Mutating a nanobody against a PA4642 family protein

The target was a PA4642 family protein from an unclassified Congregibacter.

Target sequence: MRKDKAKVLDEQWDDERVASFLEPRPGDGENADFRLLLRAYQSMRDSDFARFLPLFCSAGRDINAVGDEGKTLLQEVSEHRYGTAYAEVLKTHGATEGAG

Starting nanobody, numbered sequentially rather than by an antibody scheme: QVQLVESGGGLVQPRGSLRLSCAASGFTSHILLLSWYRQAPGKEREMVSTILLISGSTNYSDSVKGRFTISRDNAKNTVYLHMNSLKPEDTAVYYCNAFALYGNPWGQGTQVTVSS

Predicted starting complex, target first:
């Protein structure tokens, strides 16, 4: 395990903490699947995100949901310099760039 | 290490109601999610409803929203699927599934037939 997270002592999240990100929030509206996925991406290291994605999909959530700008999370993360590991994890679990 | 047993299936008339049960036994700690799926003849198995066990939050496929309700009892070893306003299209084998640290076991299934 690499020490590339600031302020965290290389600690993996337990399963309960990872699963808690499946909780929708008031105000998520019709974008709930995208917003759940985005919050997980923003909050988790890539190894925890990889544990989250099977659970997200098993809960019936759409990994290819689009945000307000019509982009999937994979499309947004692909534009980020440090998003490569997350993009690979997303692709492994069925995310597409929309060019199917 | 976890066994799931569905029950409550049967023959029912259109617009009728039915309650399915899924009893979990064995090493039930660390189950994160319990779900109902269904498979009609010649079709792929599809998600019907899920319940997140840490909070009780639920999700439903669009085809059953407003008609089906997933719930759990106080012991949290059994989940139910309350099916109302049943249609012939709901005819399928219904399966219970667990998402757990140690695997994703399936039950044996229970047949629901809605007469046309």
């Amino acid at each position: 395990m690499r020490k590339d997270k600031a302020k965290v002592l290389d600690e993996q999240w337990d399963d309960e903490r990872v699963a808690s990100f499946l909780e929708p929030r008031p105000g998520d509206g019709e974008n709930a699947d995208f917003r759940l996925l985005l919050r997980a991406y923003q909050s988790m290291r890539d190894s925890d995100f990889a544990r989250f994605l099977p659970l997200f999909c098993s809960a019936g959530r759409d990994i290819n949901a689009v945000g307000d700008e019509g982009k999937t999370l994979l499309q947004e993360v692909s534009e980020h310099r440090y998003g490569t590991a997350y993009a690979e994890v997303l692709k492994t679990h069925g995310a597409t760039e929309g060019a199917g | 290490q976890v066994q799931l047993v569905e029950s409550g299936g049967g023959l029912v008339q259109p617009r009728g109601s039915l309650r399915l049960s899924c009893a979990a036994s064995g090493f039930t700690s660390h189950i994160l999610l319990l779900s109902w799926y269904r498979q009609a003849p010649g079709k792929e198995r599809e998600m019907v409803s899920t319940i997140l066990l840490i909070s009780g939050s639920t999700n439903y496929s669009d085809s059953v929203k407003g008609r089906f309700t997933i719930s759990r009892d106080n012991a949290k070893n059994t989940v139910y699927l309350h099916m109302n306003s049943l249609k012939p299209e709901d005819t399928a084998v219904y399966y219970c599934n667990a998402f757990a640290l140690y695997g994703n076991p399936w039950g044996q299934g229970t047949q629901v037939t809605v007469s046309s």

Every structure and outcome described here was predicted by a model, and none was measured in the lab.

The first candidate carried N59Q, and its predicted binding was far weaker than that of the starting design. The binder's Asn59, in CDR2, had formed a hydrogen bond to the backbone of target Ala59. With glutamine there, the model could not place the nanobody reliably. Glutamine offers the same amide on a longer arm, so the bond probably depended on asparagine's shorter reach. The starting design remained the running best.

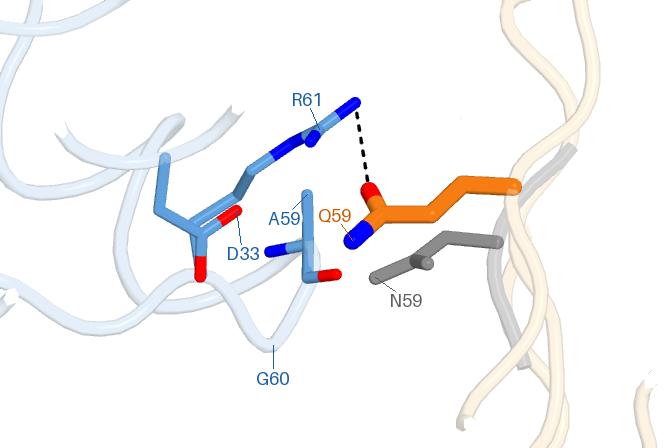
N59Q, with the old side chain in gray, the new one in orange, and target Asp33, Ala59, Gly60 and Arg61 in blue. In every panel, a dashed line is a polar contact in that particular model; the text follows the consensus of the predictions, so the two can differ.

F99Q, in CDR3, was a predicted loss. The binder's Phe99 had rested against Pro54, Leu55 and Ser58 on a target helix, whereas the glutamine variant had no dependable docking position. A flexible polar side chain was probably a poor substitute for an aromatic ring over this largely nonpolar patch.

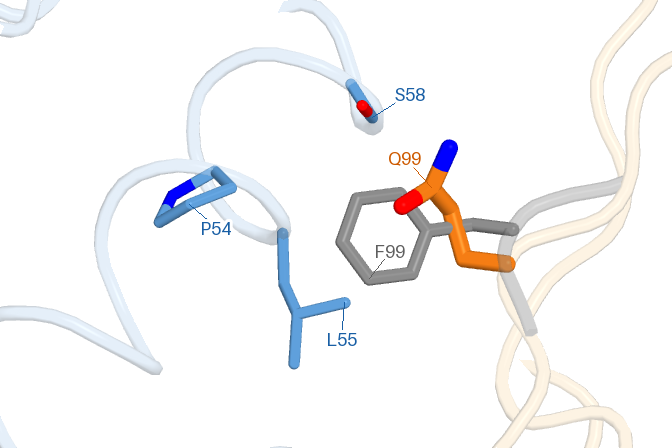
F99Q beside target Pro54, Leu55 and Ser58.

The next candidate combined L32M with I54N and was less likely to bind, by the model. In the running best, Leu32 touched target Asp15, Ala19 and Leu55, while Ile54 lay against target Glu16, Ala19 and Ser20. The new complex was too uncertain to read contacts from. Losing either branched hydrophobic side chain could have loosened the fit, but the two effects could not be separated.

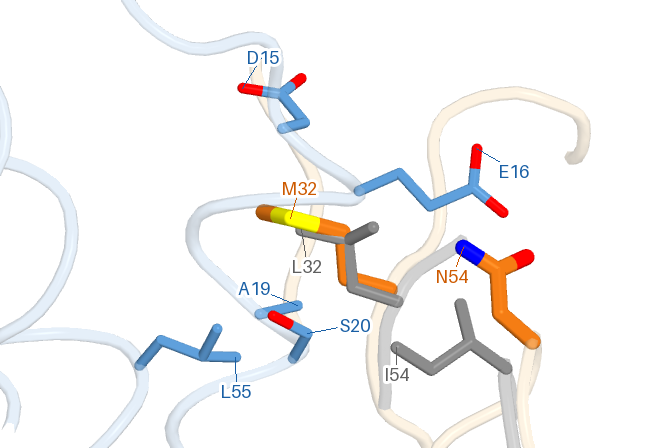
L32M and I54N with target Asp15, Glu16, Ala19, Ser20 and Leu55.

With L101G, predicted binding was stronger. Leu101 in CDR3 had leaned on target Asp15, which glycine only grazed. A greasy side chain is a poor partner for a carboxylate, so removing it may have left the charge better exposed to water, or glycine may have let the loop relax. This candidate became the running best.

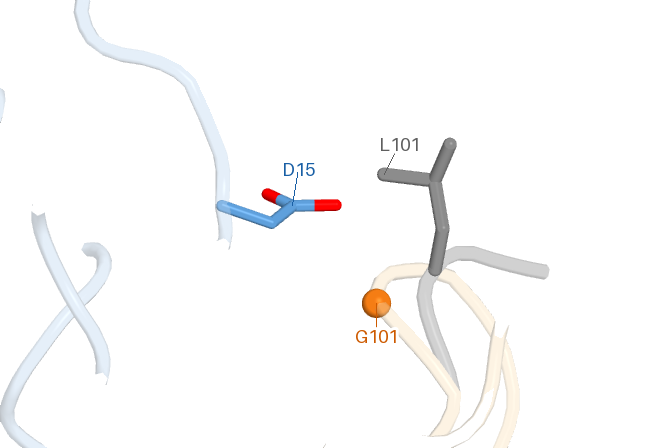
L101G next to target Asp15.

Adding L32D produced a large predicted loss. Leu32 in CDR1 had been in contact with target Asp15, and after the mutation the model found no convincing arrangement of the two proteins. Aspartate would have put one negative charge beside another while removing nonpolar surface, which plausibly explained the result.

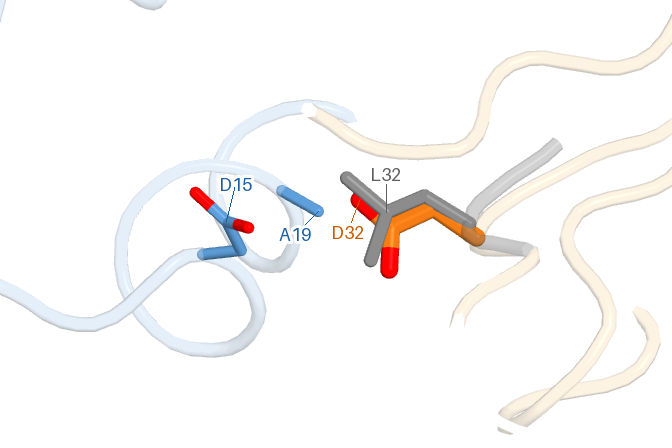
L32D laid onto the earlier design's pose, near target Asp15 and Ala19.

F99Q was tried again, now alongside Gly101, and was far inferior by the score. The ring's contacts with target Pro54, Leu55 and Ser58 again gave way to an uncertain complex. A loss in both backgrounds strengthened the inference that this patch favored a hydrophobic cover.

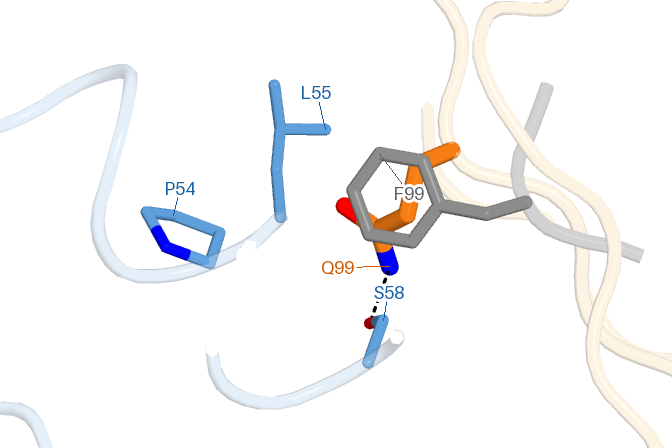
F99Q and the target's Pro54, Leu55 and Ser58.

L52I and N104H together made the nanobody much less likely to bind, by the model. The binder's Leu52 had reached target Leu22 and Glu23, but isoleucine kept only Leu22. Binder Asn104 had brushed target Ser58, while histidine found no lasting partner. The binder's Ile54 also lost touch with target Ser20. Isoleucine branches closer to the backbone and may have shifted CDR2, though either mutation could have caused the loss.

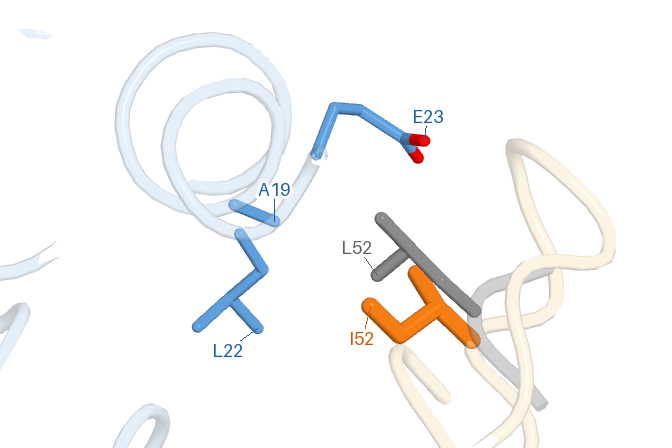
L52I with target Ala19, Leu22 and Glu23.

The candidate with I54V and S55G was superior by the score. In CDR2, the smaller Val54 kept target Glu16 and Ser20 but let go of Ala19, and Gly55 only skimmed target Glu23, to which serine had made a hydrogen bond. Elsewhere, binder Tyr37 lost its hydrogen bond to the backbone of target Ser58, and binder Met47 and Asn59 lost contact with target Gly60 and Arg61, respectively. These contacts did not explain the gain. Glycine may have eased the loop's turn, but neither mutation was tested alone. Both joined L101G in the running best.

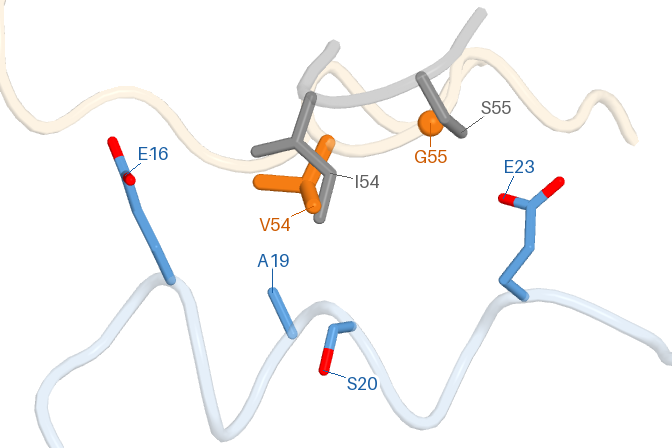
I54V and S55G beside target Glu16, Ala19, Ser20 and Glu23.

L52N brought a predicted gain. The binder's Leu52 had simply rested on target Leu22. Asparagine kept that contact and added hydrogen bonds to target Glu23 and the backbone of target Ala19. Binder Val54 also regained target Ala19, and binder Asn59 regained target Arg61. Asparagine resembles leucine in shape, so it probably filled much the same space while satisfying polar groups that leucine could not. The mutation was carried forward.

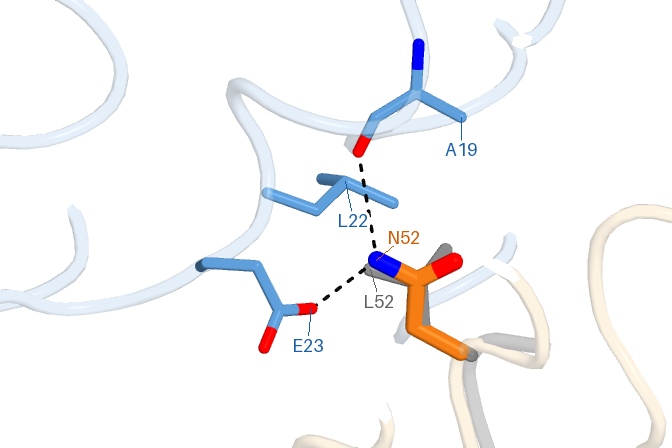
L52N among target Ala19, Leu22 and Glu23.

Predicted binding was much weaker with L33R. Leu33 in CDR1 had nestled against target Leu55, Ser58 and Ala59, and the arginine variant could not be docked with any certainty. Those target residues offer no negative charge, so a long, positive side chain probably cost space and hydration for little return.

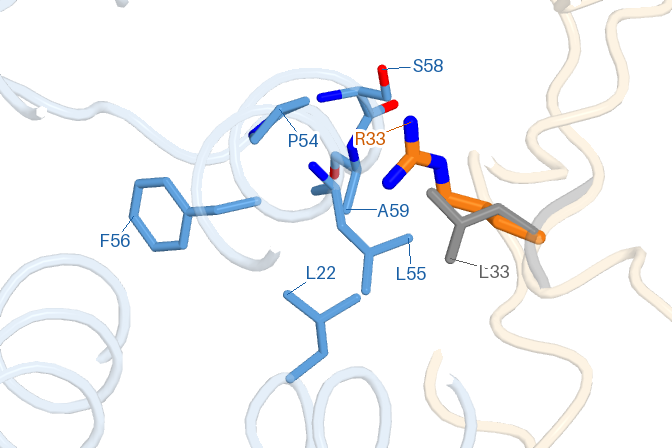
L33R laid onto the earlier design's pose, with target residues including Leu55, Ser58 and Ala59.

Pairing H30P with N104S gave a candidate inferior by the score. Neither histidine nor proline at binder position 30 held a consistent contact, and Ser104 lost asparagine's faint touch on target Ser58. Binder Leu32 gained target Ala19 and binder Thr50 gained a hydrogen bond to the backbone of target Ala59, but Phe99 slipped off target Ser58. This candidate alone could not show which mutation mattered.

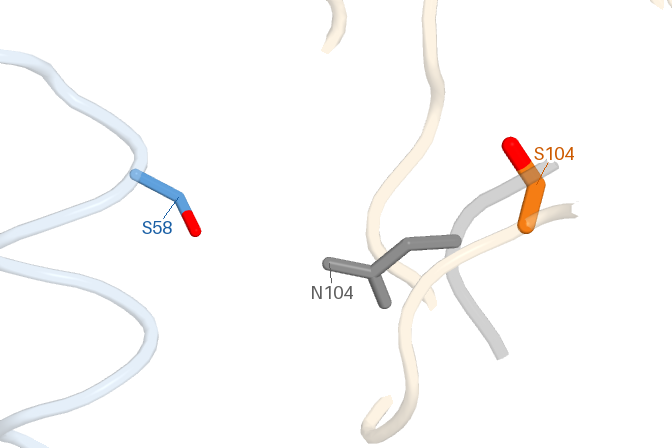
N104S near target Ser58.

H30P by itself left predicted binding about the same. The proline met target Glu16, where histidine had lacked a regular partner, and binder Leu32 picked up target Ala19. The extra contacts brought no clear benefit, and the mutation was not kept.

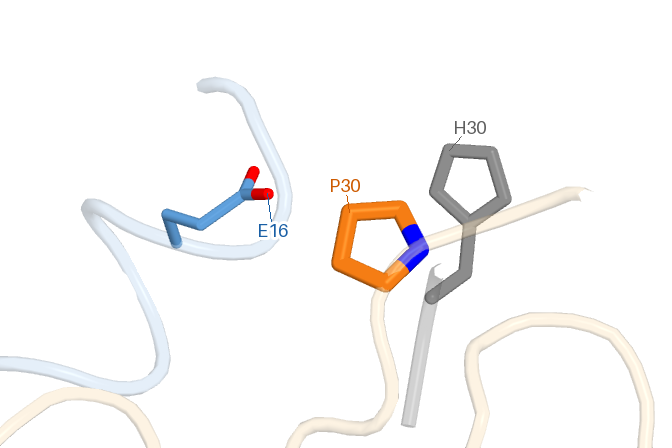
H30P beside target Glu16.

Y102D came out roughly level with the running best by the score and was also set aside. Neither tyrosine nor aspartate at this CDR3 position engaged the target consistently, which was probably why such a large change in chemistry mattered so little.

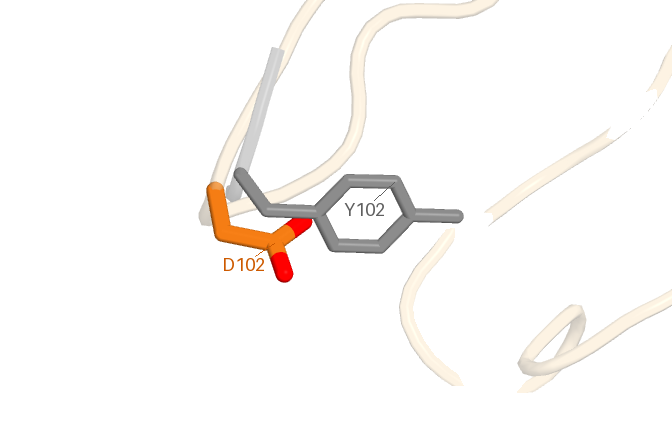
Y102D, with no target residue close enough to be drawn.

On its own, N104S was a predicted loss. The binder's Asn104 had made only glancing contact with target Ser58, and serine did not maintain it. Since H30P alone had been neutral, N104S was the likely cause of the loss when the two were paired. So light a contact hardly explained the effect, and asparagine may instead have supported the shape of CDR3.

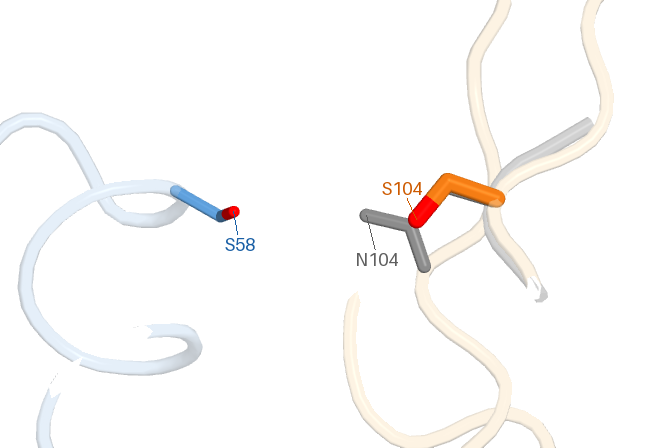
N104S and the target's Ser58.

The T58I candidate was far less likely to bind, by the model. Binder Thr58 had only just reached target Arg61, and isoleucine made no persistent contact. The contacts did not account for so large a drop. One possibility was that threonine's hydroxyl helped to organize CDR2 between the binder's Ser57 and Asn59.

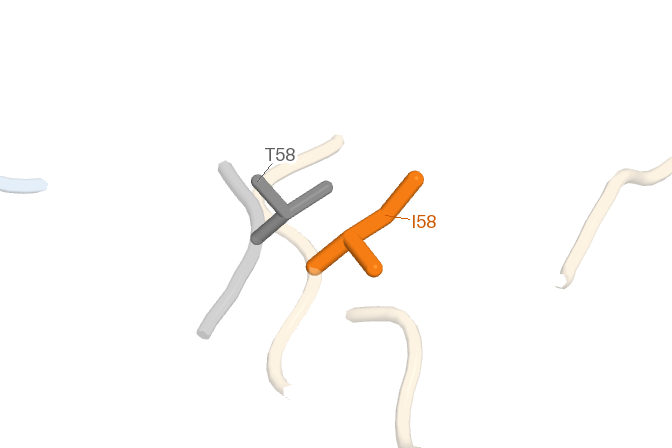
T58I, with no target residue near enough to appear.

T50Q led to a large predicted loss. The binder's compact Thr50 had sat against target Ala59, and with glutamine the model no longer settled on a binding position. The longer side chain probably did not fit where the two proteins came so close.

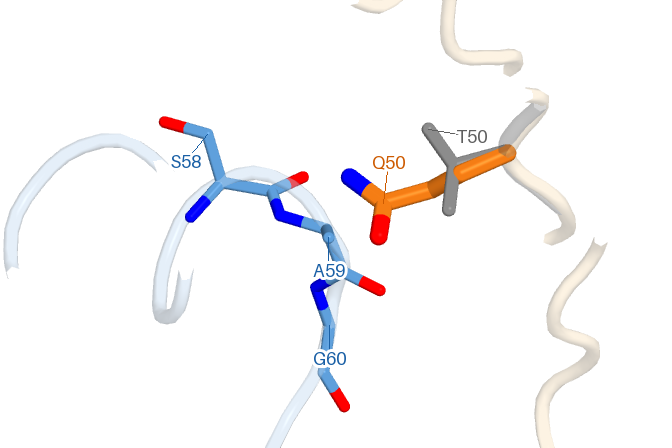
T50Q laid onto the earlier design's pose, by target Ser58, Ala59 and Gly60.

The best design overall carried L52N, I54V, S55G and L101G. Its predicted binding was far stronger than that of the starting nanobody, and the model was confident in its interface.

Final sequence: QVQLVESGGGLVQPRGSLRLSCAASGFTSHILLLSWYRQAPGKEREMVSTINLVGGSTNYSDSVKGRFTISRDNAKNTVYLHMNSLKPEDTAVYYCNAFAGYGNPWGQGTQVTVSS

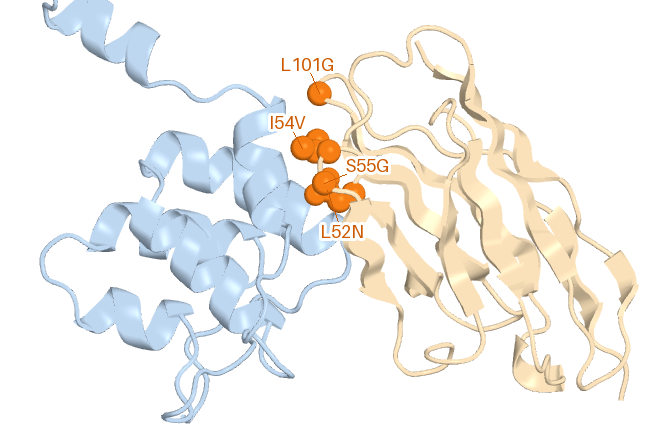
The whole final complex, with the target in pale blue, the binder in pale orange and the side chains that differ from the start as orange spheres.

Taken together, the predictions favored a binder that covered the target helix from Pro54 to Ala59 with hydrophobic side chains, namely Leu33 and the aromatic Phe99, while Leu32 spanned target Leu55 and Asp15. At the end of that helix they favored a compact Thr50 and a short amide, Asn59, which bonded to the backbone of target Ala59 and Gly60. The binder's framework Met47 also lay against target Gly60.

Along the target stretch from Asp15 to Glu23, the predictions favored smaller or polar binder residues: Asn52 bonding to target Ala19 and Glu23, Ser57 also bonding to Glu23, the Val54 and Gly55 pair, and Gly101 near target Asp15. They argued against a negative charge at binder position 32, a bulky charge at 33, a polar replacement at 99 and longer side chains at 50 or 59. They also favored keeping the binder's Thr58 and Asn104, even though both hardly met the target.